# Minibinder design against a polyketide cyclase

The target is a polyketide cyclase from Pseudomonadota.

Target sequence: MFLRRSSAALVLGISATAFAQSPAPTAAQRALIDLHYSAYGVAGDAAKIFPQTTTPDFQSCGANGSDCQGREPLAGQLGGIKKGLPDMKWEVLEVIAAGDRIIVRGQGSGTPAGPFFGVPHTGRSFKVMSIDIHTLRDGKIAYTHHLEDWAGAIRQLTGQPGH

Starting minibinder: EIKEILRRAIEAGIFKDGELRIIGAYAVSLEDGVYSVYRRDDDDDDDDDEIEEDFRMFAEVFKEYGLDYRIEDRPLTPEQKDKFYSKLPNI

In silico complex, binder last:
Amino acid sequence: MFLRRSSAALVLGISATAFAQSPAPTAAQRALIDLHYSAYGVAGDAAKIFPQTTTPDFQSCGANGSDCQGREPLAGQLGGIKKGLPDMKWEVLEVIAAGDRIIVRGQGSGTPAGPFFGVPHTGRSFKVMSIDIHTLRDGKIAYTHHLEDWAGAIRQLTGQPGH
Amino acid sequence: EIKEILRRAIEAGIFKDGELRIIGAYAVSLEDGVYSVYRRDDDDDDDDDEIEEDFRMFAEVFKEYGLDYRIEDRPLTPEQKDKFYSKLPNI
């Protein structure tokens, strides 16, 4: 009597190994980011939004970890900037998730209504690209590093100097 | 043009002691009541005749307003650039 050994092909499940690094945020993370940046447009109210999107000990810092400020000073600064930019927009271009870190590539834009950060009024508009690195804790933003191309924005606002 | 922008800047009172202001391809400082004008950057593509004309326009406007000025005809130092750009927002 022949015992036929069926060679069962070992079907290893396709493992999402080193190539399964999904950069996509979760739905909850995307909703958090969309709400947070809704504060940046001229119609947004950062003083009301940031308590919903940030931890109480939130720190917003420059690219090298300097000039840190909490959520209330940041909201105040943003409110002050909006007074000079009646058409201010901040658009989320890309969201990349890496565990509790969220990287947001954004674009701020506006047309200054008067003098703007040492640049006199010219009627020109600007676009500034940003890269923000957020650290999440308890479903809120606890820490942000900002990198913003203000040198590029300044060049746009000053235009072509008689060249 | 540069003259019109500079007149508006003077009349708007944006020049502050110890702070730089950007006017086109140039920077203006105010120190001890004296307005100093620098090139914003060192750009190899710049036309020397165009720069000379632009500095003449600054001088004409400062004279028009009776302001003390100095044309420095050099780029900002790295320290001056860093001081200005480090004050831009982090939002």

All structures and binding effects described here are computed, and none has been measured.

Mutant 1. I91V, at the binder's C-terminus, is predicted to impair binding. Ile91 packs against target Tyr40, Leu74, Gln77, Ile81 and Trp90, while its backbone hydrogen-bonds to Tyr40 and Glu148. With valine, the complex cannot be modelled reliably. Valine is one methylene shorter and probably fills this largely hydrophobic pocket less well. The starting design remains the template.

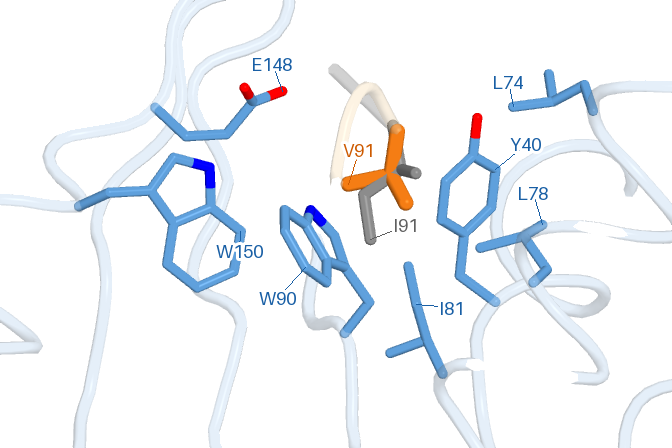
I91V beside target Tyr40, Leu74, Ile81 and Trp90, with the old side chain gray, the new one orange and target residues blue. Here and below, any dashes link polar atoms that lie close in one sampled model; only those that persist from model to model count as bonds in the text.

Mutant 2. A9S, in the binder's first helix, is predicted to strengthen binding greatly. Ala9 rests on target Pro120, whereas Ser9 only grazes it, and neighboring binder Arg8 gains a hydrogen bond to the backbone of target His121. A small shift of the helix may be involved, but the contacts do not explain so large a gain. This mutant becomes the template.

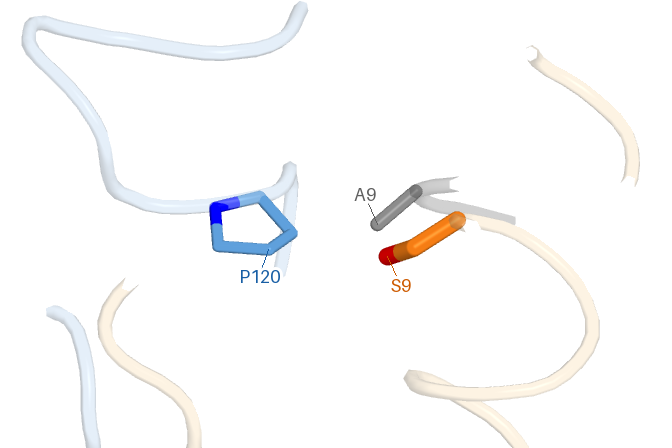
A9S with target Pro120.

Mutant 3. With D41E, in an acidic binder loop, predicted affinity is lower. Neither aspartate nor the longer glutamate holds a steady contact with the target. Elsewhere, binder Phe84 comes to lie on target Phe117, which offers no explanation for the decline. Asp41 stays.

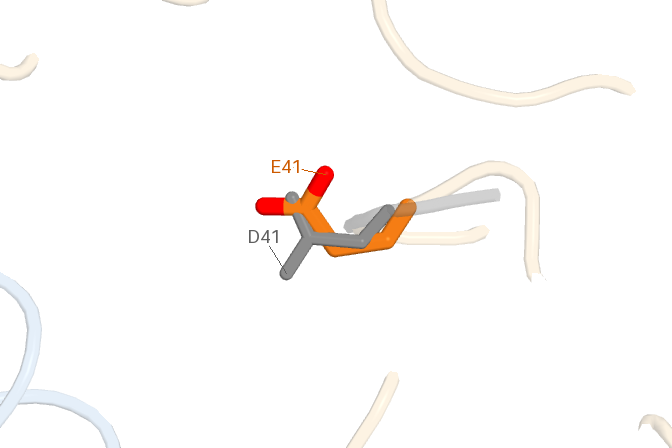
D41E, with no target residue near enough to draw.

Mutant 4. I23M, in the binder's first strand, is predicted to weaken binding sharply. Ile23 packs on target Pro120, while the methionine version has no dependable bound structure. Both residues are hydrophobic, so shape is the likely issue: β-branched isoleucine suits a strand and presents a firmer surface than flexible methionine. The change is dropped.

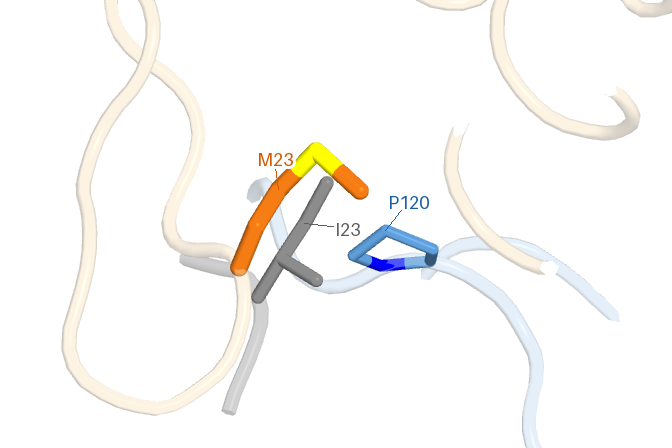
I23M with target Pro120.

Mutant 5. P89I, in the binder's C-terminal tail, gives a much lower predicted affinity. Pro89 sits against target Ile81, Phe117 and Trp150, and its backbone hydrogen-bonds to Trp150. The mutant cannot be placed on the target with confidence. Isoleucine keeps the nonpolar character, which suggests that proline's compact ring or its restraint of the backbone is what matters. Pro89 is retained.

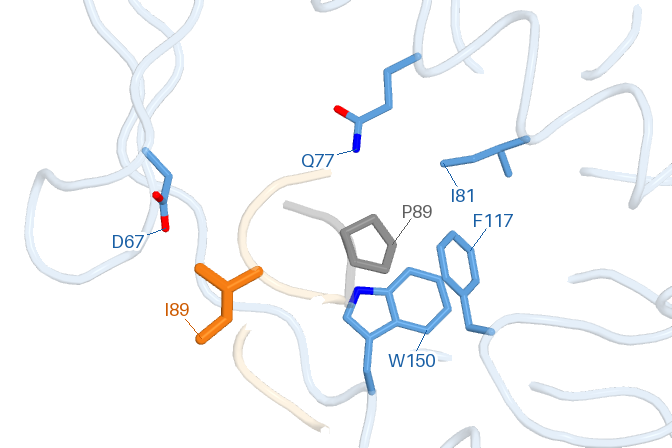
P89I laid onto the template's pose, with target Ile81, Phe117 and Trp150.

Mutant 6. G24E, just past the binder's first strand, is predicted to improve binding. Gly24 only brushes target Thr158 and Gln160, but glutamate reaches target Arg124 and forms a salt bridge, a plausible source of the gain. The surroundings also adjust: binder Ile5, Phe84 and Leu88 pick up packing on target Thr122, Phe117 and Ile154, respectively. Binder Ile22 leaves target Ile154, and binder Arg40 no longer sits close to the like charge of target Arg155. G24E joins the template.

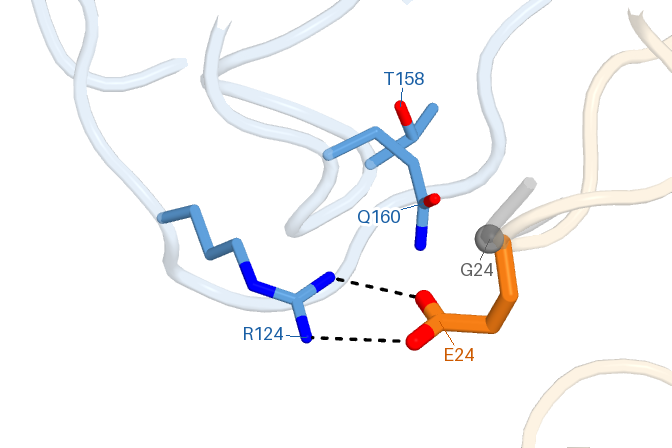
G24E with target Arg124, Thr158 and Gln160.

Mutant 7. E24I and N90Q, after the first strand and in the tail, are together predicted to impair binding severely. Ile24 cannot form the salt bridge to target Arg124 and only skims Thr158 and Gln160. Asn90 touches target Gly62 and His146, whereas the longer Gln90 keeps only Gly62. The packing that binder Ile5, Phe84 and Leu88 gained in mutant 6 also disappears. Either change could be responsible, and neither is kept.

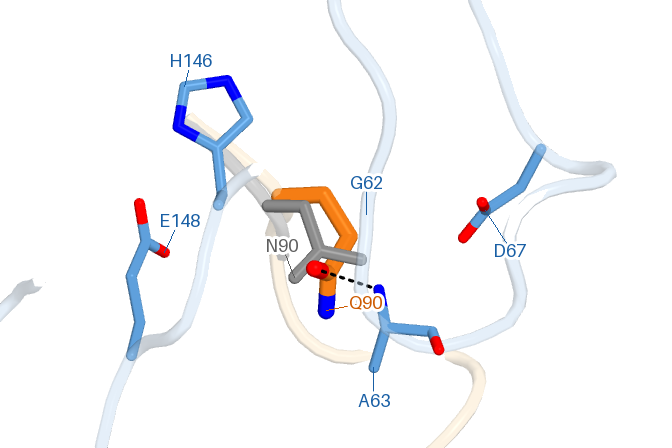
N90Q with target Gly62, His146 and Glu148.

Mutant 8. Predicted affinity falls steeply when I5R, in the first helix, is combined with Y85F, in the third. In the template, Ile5 packs on target Pro120 and Thr122, and Tyr85 on target Ala151. No reliable complex emerges for the mutant. Arginine puts a long, charged side chain at a packing position and phenylalanine removes a hydroxyl, but their effects cannot be separated. Both are discarded.

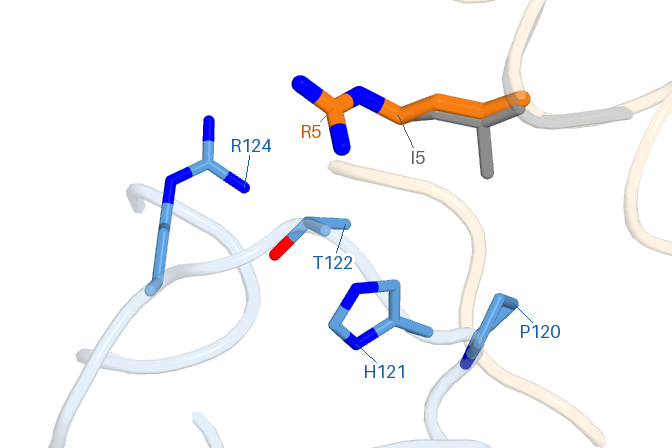
I5R laid onto the template's pose, with target Pro120, His121, Thr122 and Arg124.

Mutant 9. I14K, in the loop after the binder's first helix, is predicted to weaken binding considerably. Ile14 lies against target Pro115 and Pro120, and with lysine the binder's placement becomes uncertain. These proline rings offer a nonpolar surface with nothing to offset a positive charge, so they probably favor a hydrophobic partner. Ile14 stays.

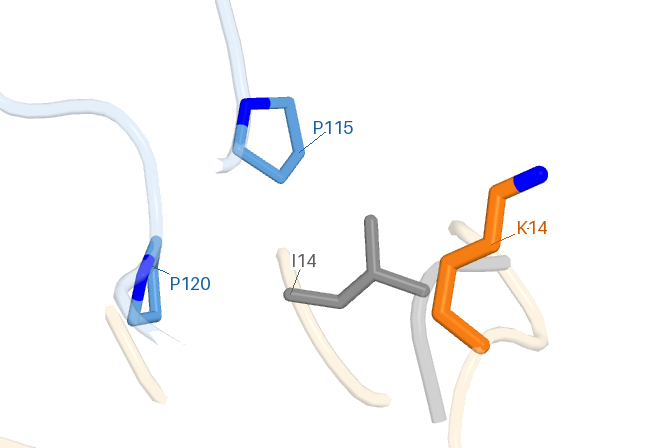
I14K with target Pro115 and Pro120.

Mutant 10. For P89K, in the tail, predicted affinity is far lower. The template's proline nestles among target Ile81, Phe117 and Trp150, while the lysine mutant yields no trustworthy binding mode. Since isoleucine also fares badly here, the loss of the ring is a likelier common cause than charge alone. The template is unchanged.

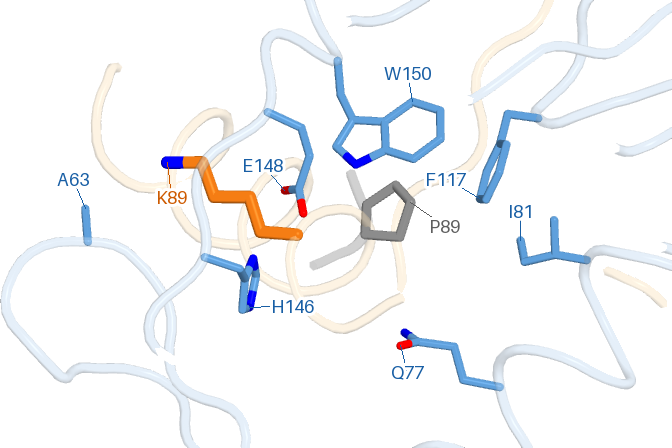
P89K with target Ile81, Phe117, Glu148 and Trp150.

Mutant 11. E19D, in the loop before the binder's first strand, is predicted to impair binding. The change shortens the side chain and keeps its charge, and neither residue contacts the target steadily. Binder Ile22 regains its packing on target Ile154, so the contacts leave the loss unexplained. Glu19 is retained.

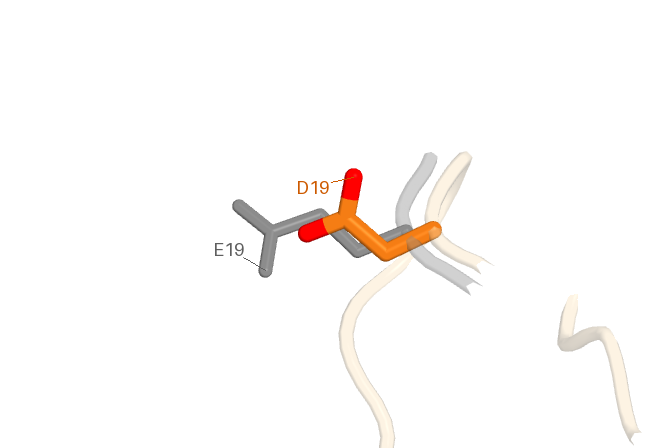
E19D, with no target residue near enough to draw.

Mutant 12. R40E, at the start of the binder's acidic loop, is predicted to weaken binding greatly. Arg40 hydrogen-bonds to target Thr158, while Glu40 finds no lasting partner, even with target Arg155 in the vicinity. The likely cost is giving up a contact without a replacement, and further negative charge in this loop may add to it. The change is not adopted.

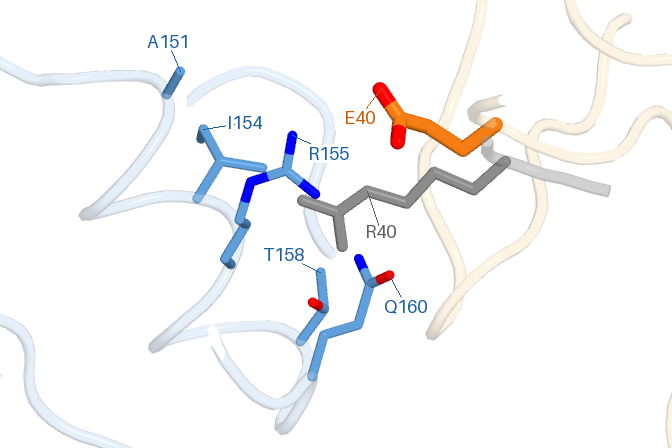
R40E with target Ile154, Arg155 and Thr158.

Mutant 13. With R21V in the first strand and R40Y in the acidic loop, predicted affinity is higher. Arg21 packs on target Gly118, whereas Val21 joins the binder residues around target Pro120. Position 40 trades its hydrogen bond to target Thr158 for tyrosine packing on Ile154, and binder Asp41 gains a hydrogen bond to target His163. Binder Glu24 loses its salt bridge to target Arg124, and binder Phe84 leaves target Phe117. New nonpolar packing may outweigh these losses, though neither change can be credited alone. Both enter the template.

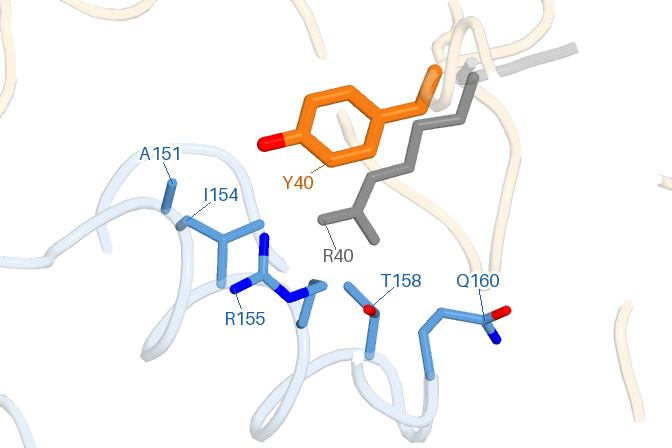
R40Y with target Ile154, Arg155 and Thr158.

Mutant 14. E52L, in the binder's second helix, leaves predicted affinity about the same. Neither glutamate nor leucine makes a steady contact with the target, so the added hydrophobicity apparently has nothing there to pack against. The template keeps Glu52.

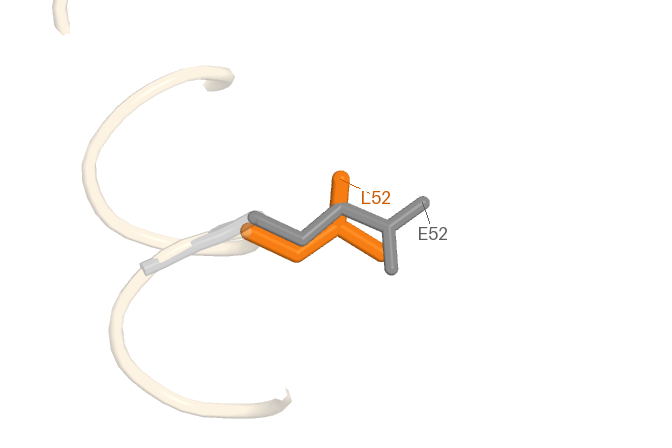
E52L, with no target residue near enough to draw.

Mutant 15. R8E, in the first helix, is predicted to have little effect on binding. Arg8 hydrogen-bonds to the backbone of target His121, and Glu8 makes no lasting contact. The bond between binder Asp41 and target His163 is lost too. Both bonds thus seem dispensable in this template, which casts doubt on Arg8 as the reason for the gain in mutant 2. Arg8 stays.

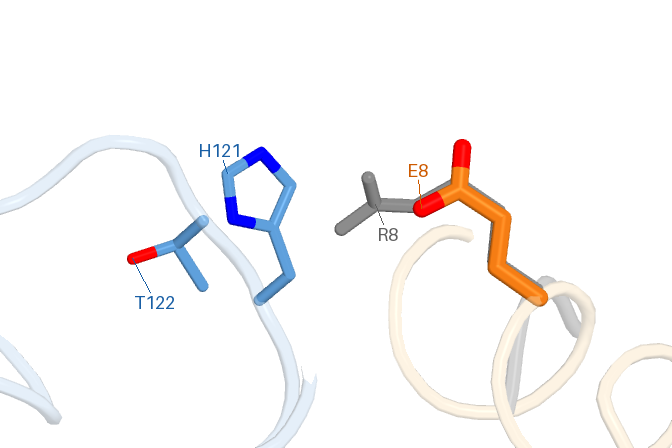
R8E with target His121 and Thr122.

Mutant 16. P89K, now made on the template from mutant 13, is predicted to impair binding severely. Lys89 gives up proline's contacts with target Ile81, Phe117 and Trp150 for a salt bridge to Asp67 and a backbone hydrogen bond to His146. Binder Phe84 and Lys87 now pack on target Phe117, and the backbone of binder Leu88 bonds to target Trp150. However, binder Ile91 loses its packing on target Tyr40, Leu74 and Gln77. This suggests that proline holds the tail so that Ile91 sits in its pocket, a role the new contacts do not replace. The change is dropped.

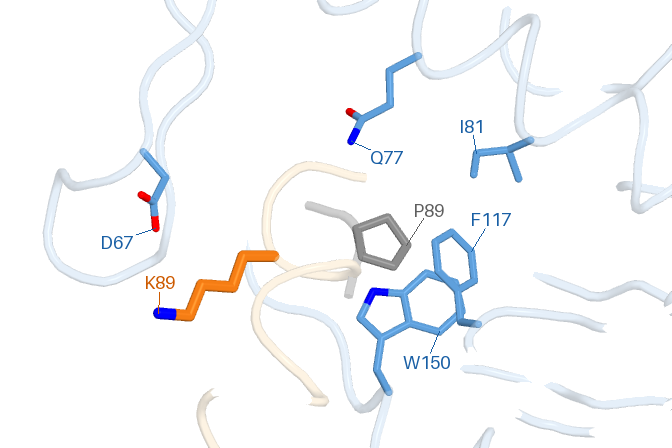
P89K with target Asp67, Ile81, Phe117 and Trp150.

The best design overall is mutant 13, which carries A9S, R21V, G24E and R40Y. Its predicted affinity is much higher than that of the starting design, and its interface is modelled with confidence.

Final sequence: EIKEILRRSIEAGIFKDGELVIIEAYAVSLEDGVYSVYRYDDDDDDDDDEIEEDFRMFAEVFKEYGLDYRIEDRPLTPEQKDKFYSKLPNI

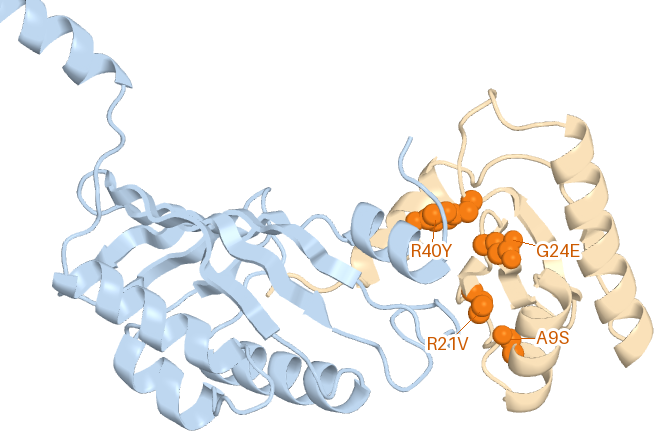
The final complex, with the target pale blue, the binder pale orange and side chains that differ from the start as orange spheres.

The predictions favor a binder that fits closely against the target's nonpolar surfaces. In the tail, they favor proline at binder position 89, against target Ile81, Phe117 and Trp150, with binder Leu88 alongside. Position 91 is better served by isoleucine than valine in the pocket lined by target Tyr40, Leu74, Gln77, Leu78, Ile81 and Trp90, where its backbone bonds to Tyr40 and Glu148.

Around target Pro120, the favored arrangement is a cluster of branched hydrophobic side chains: binder Ile5, Ile14, Val21 and Ile23, of which Ile14 and Ile23 are tested singly. Binder Ile22 pairs its backbone with target Gly118, and serine is preferred to alanine at binder position 9. On the target helix bearing Ala151 and Ile154, the best design places aromatic Tyr40, Phe84 and Tyr85, although their separate contributions are unknown. Glutamate is favored over glycine at binder position 24, even though target Arg124 pairs with binder Glu1 in the final model.

The predictions argue against replacing binder Pro89, shrinking Ile91, or introducing lysine at 14, methionine at 23 or glutamate at 40. Binder positions 8 and 52 tolerate the changes tried, but distance from the target is no guarantee, since even conservative swaps at 19 and 41 lower predicted affinity.